The binder studied here covers a mostly helical face of a bacterial addiction module toxin of the RelE/StbE family, along with a strand near the toxin's N-terminus. This surface mixes charged side chains with exposed aromatic and aliphatic ones. All structures and binding outcomes below came from computation, and none was measured.

Target sequence: MKVVWTEPARQDLRQIFEYIAEDSPKAASKLLSIIQERAVLLQDNPHMGRMGRVDGTRELVIAGTTYILPYRVKDNQIQILAVFHEARQWPETFELN

Starting binder sequence: QEEESRSEEELREERLRLAKAALQAATEAFDEFIKRRRRRGDDDDSEDDRAKRRFYKKIFRRAFSAYIEILESQ

Computed backbone of the complex, before any changes:
């Protein structure tokens, strides 16, 4: 089963990469390498990600980083939908006590 | 009747390897340029320095774009 990077996901990678590269091109390149290496694991383990917040999706947490890959398994492909910074910080930090 | 998909996969992996190496080299050059500017401070903001920054950034972005395009293989 093949991993496919959707156009929105590639746009997210470009934005993250350009943002980090302004201060450290080396850090940006390393992050890209980690994300790619983890995403390739989905080829043999399509369901290794957690159940996603959106129905029909899963989320792969990229260990060693603060990034998450929302994806879905459809048409015998693993479709990477986006590259998000750990979204749990944004919505859940508002709602407490 | 061999599947072209296997030969294509091997070519794709080689292209990915080469693109990653090119990105690594461009990253190193750009990172070294940034480090040298920081050590000198920022009092040398000549057109030559701005042109060099644009050059390193251009090479870096081209290598990145090539790598990303190989990730998106149909």
């Amino acid at each position: 089963m093949k991993v496919v990077w959707t156009e929105p996901a590639r746009q997210d990678l470009r934005q993250i990469f350009e943002y980090i590269a302004e201060d450290s091109p080396k850090a940006a390149s390393k992050l890209l390498s980690i994300i790619q290496e983890r995403a390739v694991l989905l080829q043999d383990n399509p369901h290794m990600g957690r159940m996603g917040r959106v129905d029909g999706t899963r989320e792969l947490v990229i260990a060693g980083t603060t990034y998450i890959l929302p994806y879905r398994v459809k048409d015998n492909q693993i479709q990477i939908l986006a590259v998000f910074h750990e979204a749990r910080q944004w919505p859940e930090t508002f709602e407490l006590n | 009747q061999e599947e072209e998909s296997r030969s294509e996969e091997e070519l794709r992996e080689e292209r990915l390897r080469l693109a990653k190496a090119a990105l690594q080299a461009a990253t190193e050059a750009f990172d070294e340029f940034i480090k040298r500017r920081r050590r000198r401070g920022d009092d040398d903001d000549s057109e030559d320095d701005r042109a060099k920054r644009r050059f390193y950034k251009k090479i870096f972005r081209r290598a990145f774009s090539a790598y990303i395009e190989i990730l998106e293989s149909q």

The starting design, a 74-residue minibinder with two helices, could not be placed reliably on the target. Each round mutated the baseline, meaning the best design up to that point, and was compared with it.

## Round 1: R12W and D31Y

R12W and D31Y, both in binder helix 1, gave a predicted loss. Exchanging charged side chains for aromatic ones left the binding position uncertain, so no contact could explain the result.

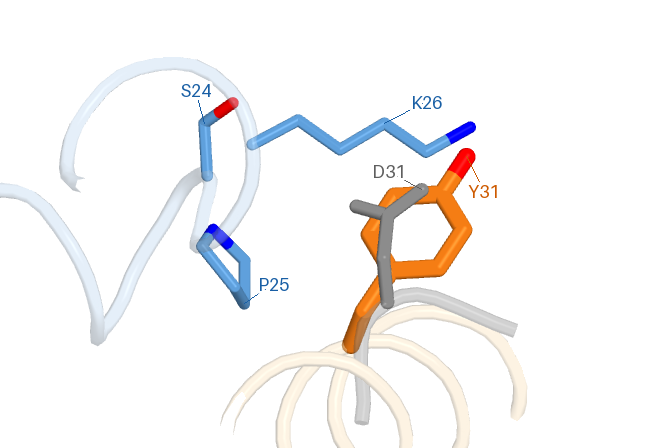
D31Y near target S24, P25 and K26, with the old side chain in gray, the new one in orange and target residues in blue. These views use one predicted model apiece and draw its polar contacts as dashes; only those that persist from model to model count as bonds in the text.

## Round 2: K20L and F64Q

The predicted effect of K20L in helix 1 and F64Q in helix 2 was negative. One removed a charge and the other an aromatic ring, but without a dependable model of the complex the cause was unclear.

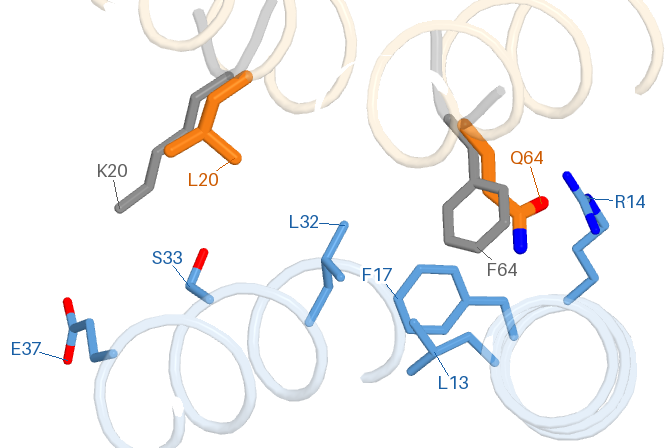
F64Q and K20L with target L13, R14, F17, L32, S33 and E37.

## Round 3: R12K

R12K in helix 1 made little predicted difference. It preserved the positive charge, and the binder's placement remained unresolved.

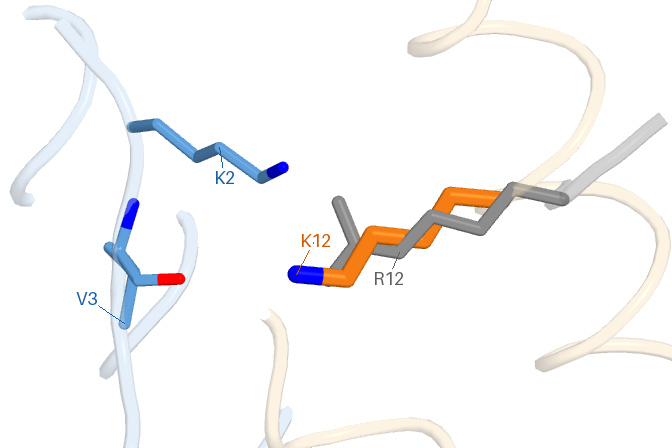
R12K near target K2 and V3.

## Round 4: T27Y and F64Y

T27Y in helix 1 and F64Y in helix 2 were together expected to hurt. The tyrosines brought no defined interface, and the starting design remained the baseline.

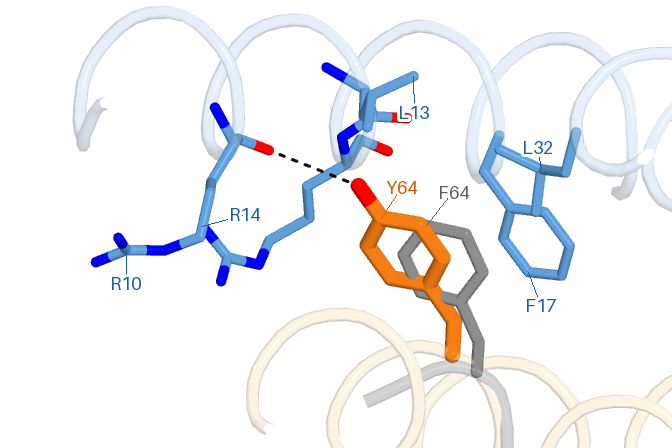
F64Y with target R10, L13, R14, F17 and L32.

## Round 5: S65F

S65F in helix 2 produced a predicted gain and became the baseline. The binder now had a well-defined position, with the new ring lying against target R14 and F17. Phenylalanine can cover both a neighboring aromatic ring and the flat face of an arginine, which probably provided an anchor that serine could not.

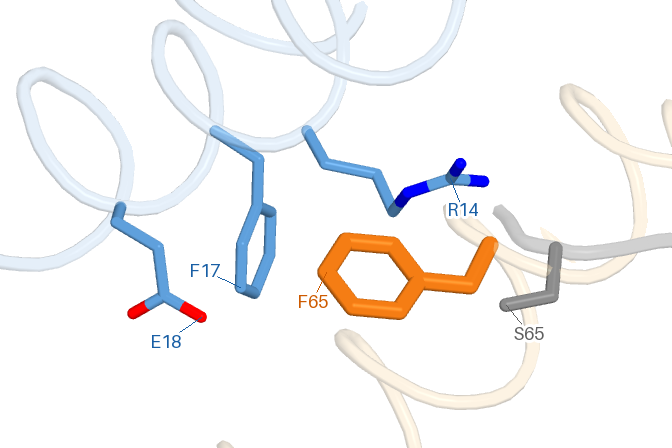
S65F beside target R14, F17 and E18.

## Round 6: I34T

I34T in helix 1 was expected to hurt and was dropped. The isoleucine had rested against target P25, whereas threonine made no lasting contact. A polar side chain may be a poor fit beside the nonpolar proline ring.

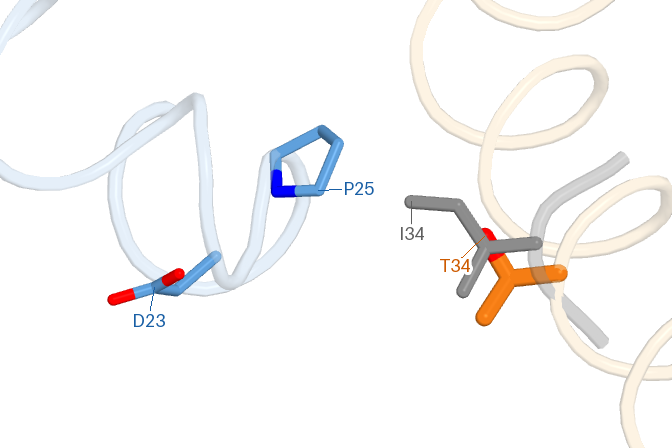
I34T near target D23 and P25.

## Round 7: F65W and E72H

F65W and E72H, both in helix 2, led to a predicted loss. The tryptophan stayed against target R14 and hydrogen-bonded to E18 but left F17. The histidine touched target W5 and R10 without glutamate's salt bridge to R10. Binder R61, F64 and I68 also lost contact with target F17, A28 and R10, respectively, suggesting that the helix sat less snugly.

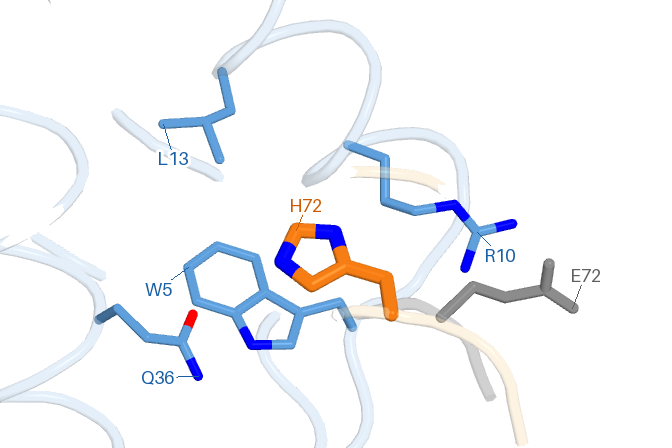
E72H with target W5, R10, L13 and Q36.

## Round 8: I68D

I68D in helix 2 caused a large predicted loss. The isoleucine had nestled among target R10, L13 and R14, and with aspartate the binder could no longer be positioned reliably. Although the arginines might seem to invite an acid, the site apparently needed nonpolar contact with their hydrocarbon stems and the leucine.

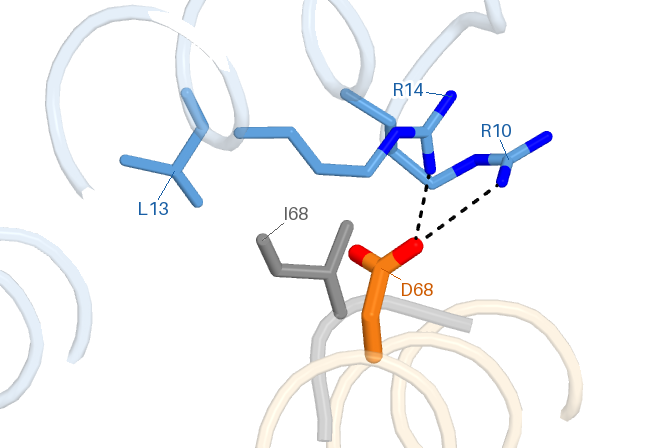
I68D among target R10, L13 and R14.

## Round 9: F64G and E72R

F64G and E72R, both in helix 2, were expected to help and were carried forward. The phenylalanine had contacted target F17, A28 and L32, while glycine only grazed F17 and L32. The arginine still lay against target R10, but a salt bridge gave way to neighboring positive charges.

Both changes looked unfavorable locally, yet binder L23, F65 and Y67 gained contacts with target S29, E18 and Q36, while binder R61 left F17. Removing the ring may have let both helices settle differently, though neither mutation was tested alone.

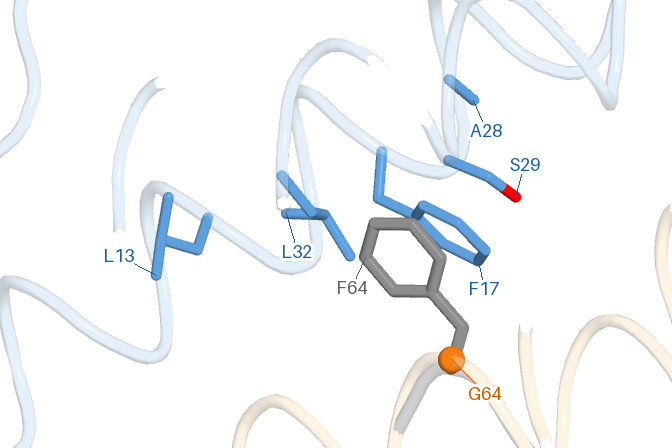
F64G with target L13, F17, A28, S29 and L32.

## Round 10: E9W and G64L

The predicted effect of E9W in helix 1 and G64L in helix 2 was strongly negative. The tryptophan gave up a salt bridge to target K2 and found no steady partner. The leucine pressed against target F17, and binder K57 reached E22. However, binder F60 lost F17, and binder L23 and T27 lost their packing and hydrogen bond, respectively, with target S29. Bulk at position 64 may have displaced these neighbors, although E9W could also have contributed.

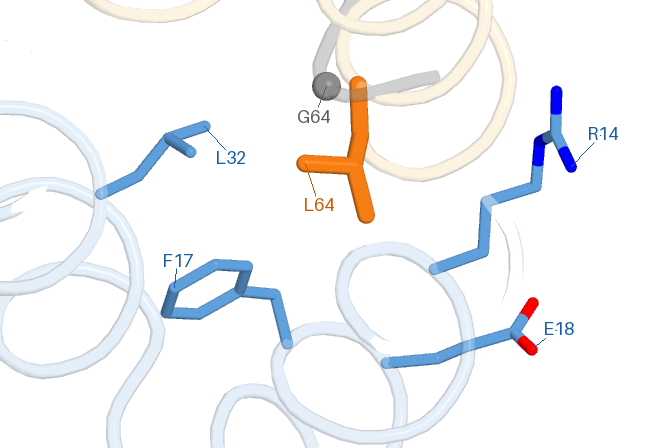
G64L with target R14, F17, E18 and L32.

## Round 11: F60W and R72I

F60W and R72I in helix 2 gave a predicted loss. The tryptophan kept phenylalanine's contacts with target F17, A21 and P25, adding A28 and a hydrogen bond to S29. The isoleucine lay against target W5 and R10 and removed the like-charge pairing, while binder Q74 bonded to the backbone of target V3. Binder I68 shifted from target R10 to F17, and binder E69 moved away from target E7 and lost its salt bridge to R10. The weaker hold on R10 may have outweighed the additions.

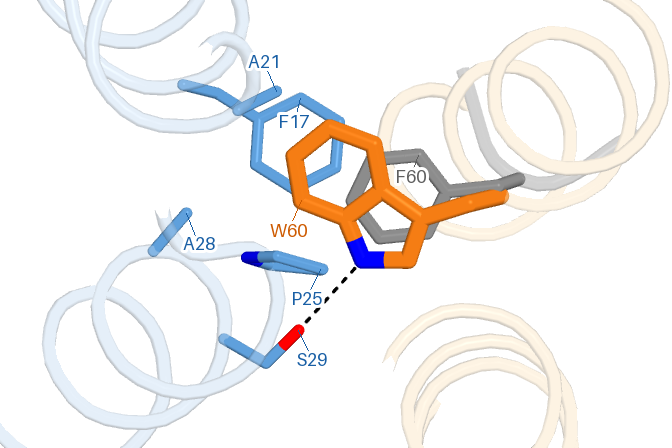
F60W with target F17, A21, P25, A28 and S29.

## Round 12: T27F and R72K

T27F in helix 1 and R72K in helix 2 were expected to hurt. Phenylalanine still touched target P25 and K26 but lost threonine's packing and hydrogen bond with S29. Lysine sat beside target R10 much as arginine had, and binder K35 moved away from the like charge of target K26. Losing S29 was a plausible, though unisolated, cause.

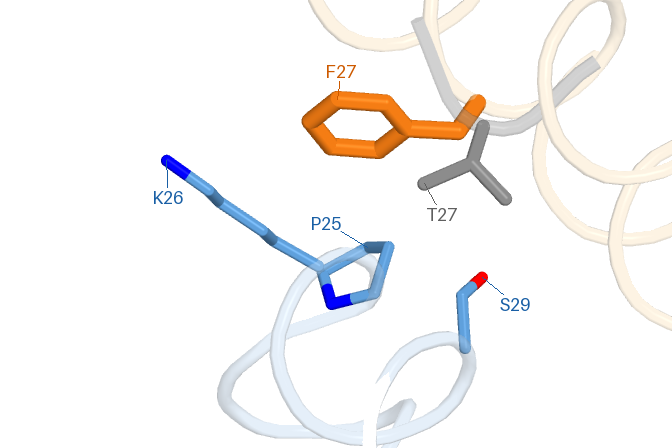
T27F beside target P25, K26 and S29.

## Round 13: E9K and L71V

E9K in helix 1 and L71V in helix 2 left predicted binding about level, and the baseline stood. The lysine forfeited the salt bridge to target K2. The shorter valine touched target Q36 instead of W5, and binder Q74 gained a backbone-mediated hydrogen bond with target Q43. These changes were either minor or offset one another.

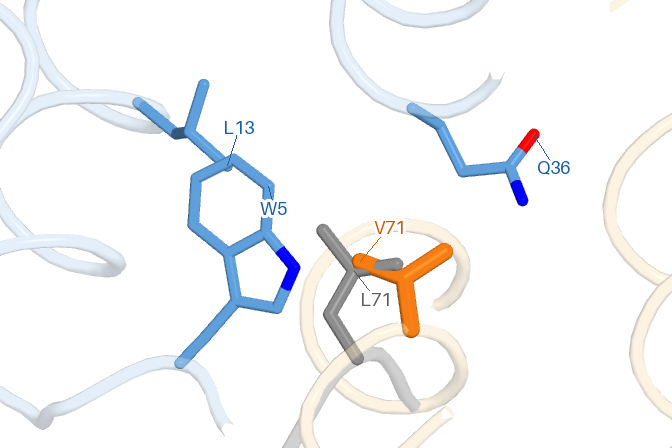
L71V with target W5, L13 and Q36.

## Round 14: Y67N

A large predicted loss followed Y67N in helix 2. The tyrosine had covered target L32 and Q36, and its replacement left the binder without a reliable placement. Asparagine was probably too short and polar to substitute for the ring.

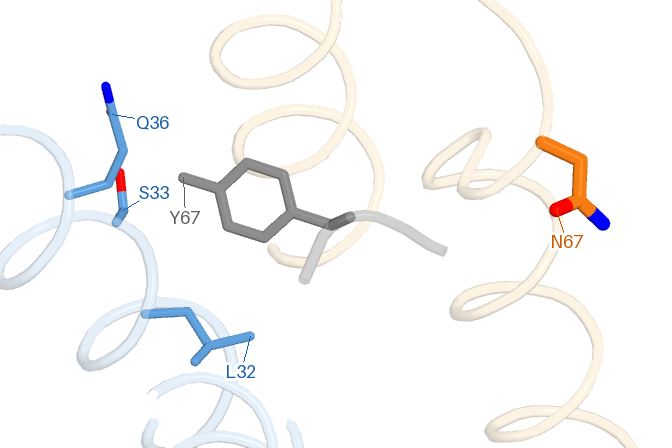
Y67N near target L32, S33 and Q36, with the variant superimposed on the earlier design's pose.

## Round 15: E9Q and I34V

E9Q and I34V, both in helix 1, were predicted to be roughly neutral and were not kept. Glutamine lost the salt bridge to target K2, and valine lost isoleucine's by now marginal contact with target P25. Neither interaction appeared essential in this baseline.

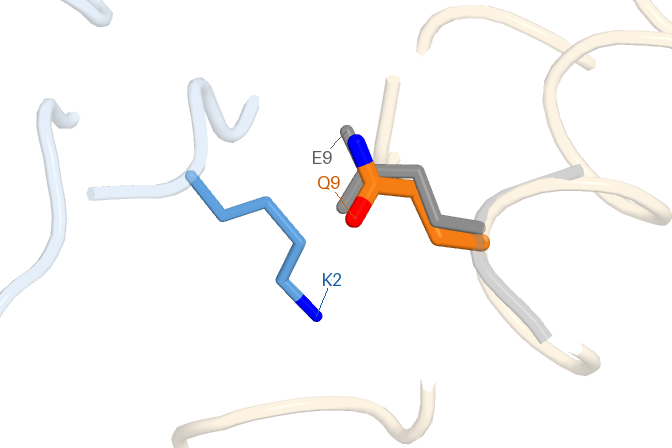
E9Q near target K2.

## Round 16: K20F and F65Y

No clear predicted change came from K20F in helix 1 and F65Y in helix 2, so the baseline stayed. Position 20 exchanged a hydrogen bond to target S33 and a salt bridge to E37 for packing against S33. The tyrosine retained target R14, F17 and E18 and added a hydrogen bond to E18. Binder Y67 lost target Q36, and binder E69 moved away from the like charge of target E7. Gains and losses may have balanced.

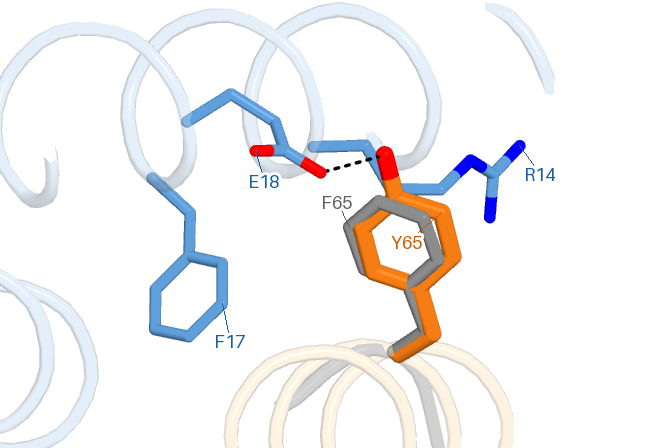
F65Y beside target R14, F17 and E18.

## Round 17: E9R and I34L

The predicted effect of E9R and I34L in helix 1 was positive, and both entered the baseline. Leucine sat firmly against target P25, which isoleucine had only brushed, and binder Y67 gained a hydrogen bond to target Q36. Arginine, like the other replacements at position 9, lost the salt bridge to target K2 and had no steady partner. The contacts pointed to better nonpolar packing at P25, but E9R may have helped indirectly.

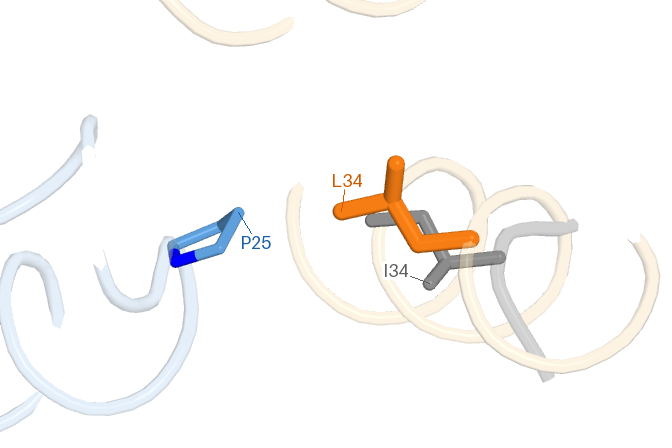
I34L beside target P25.

## Round 18: K57N and L71E

K57N and L71E in helix 2 were expected to hurt considerably. Asparagine lost lysine's salt bridge to target E22. Glutamate left target W5 and hydrogen-bonded to Q36, while binder K20 and Y67 lost their own bonds to that glutamine. Since valine had also left W5 with little net effect, the likelier causes were the disruption around Q36, the missing salt bridge, or both.

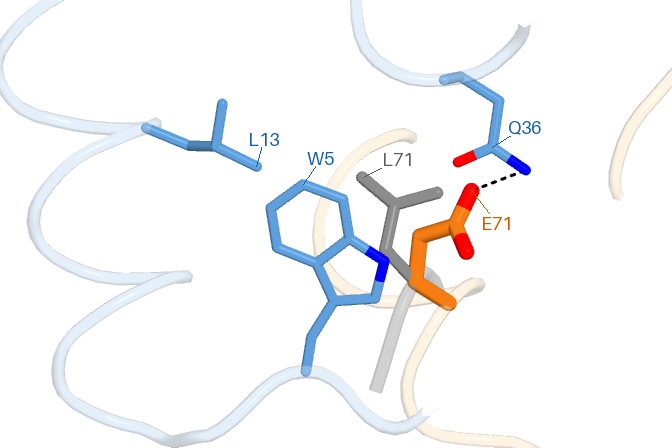
L71E with target W5, L13 and Q36.

## Round 19: E4D and D49I

E4D in the N-terminal loop and D49I in helix 2 had no appreciable predicted effect and were not adopted. Position 4 lost a glancing contact with target K2, and position 49 had no stable target contact before or after, consistent with both lying outside the main interface.

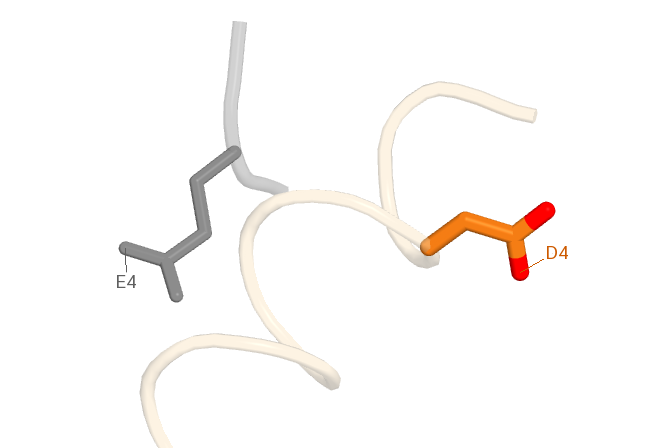
E4D, with the old binder superimposed on the new pose and no target residue near enough to be drawn.

## Final design and target preferences

The best design was the round 17 baseline, carrying E9R, I34L, F64G, S65F and E72R. Its predicted binding was far better than that of the start, and its interface was modelled with confidence.

Final binder sequence: QEEESRSERELREERLRLAKAALQAATEAFDEFLKRRRRRGDDDDSEDDRAKRRFYKKIFRRAGFAYIEILRSQ

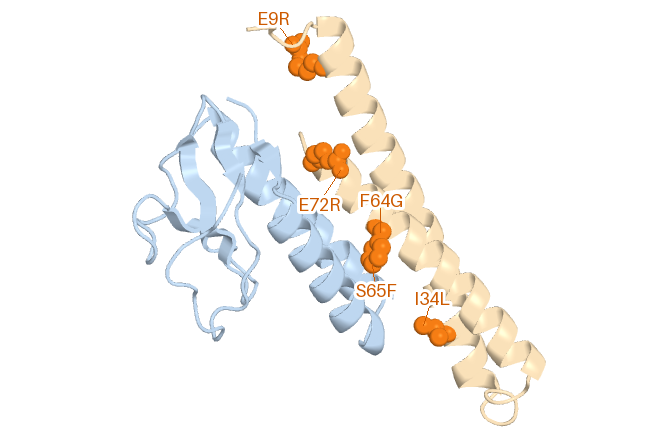
The final complex, with the target in pale blue, the binder in pale orange and side chains that differ from the start as orange spheres.

The predictions favored a nonpolar core on binder helix 2, with the clearest evidence coming from single mutations. Position 65 called for an aromatic ring against target R14 and F17, position 68 for an aliphatic side chain among R10, L13 and R14, and position 67 for a large ring over L32 and Q36. Paired mutations suggested keeping position 64 very small, position 71 aliphatic near target W5 and Q36, and phenylalanine at position 60 over target F17, A21 and P25. On helix 1, the favored residues were leucine at position 34 against target P25 and threonine at position 27 bonded to target S29.

Polar contacts surrounded this core in the final model. Binder K57, R61 and E69 formed salt bridges with target E22, E18 and R10/R14, respectively, and binder K20 and Y67 hydrogen-bonded to target Q36. Binder R72 and Q74 made backbone hydrogen bonds with W5 and V3 of the target strand.

The predictions argued against short polar or acidic residues at positions 34, 67 and 68 and, less directly, against an acid at 71 or added bulk at 27, 60, 64 and 65 that disturbed existing contacts. Salt bridges from positions 9 and 72 appeared dispensable, and a new contact was a poor guide to predicted benefit when its neighbors lost theirs.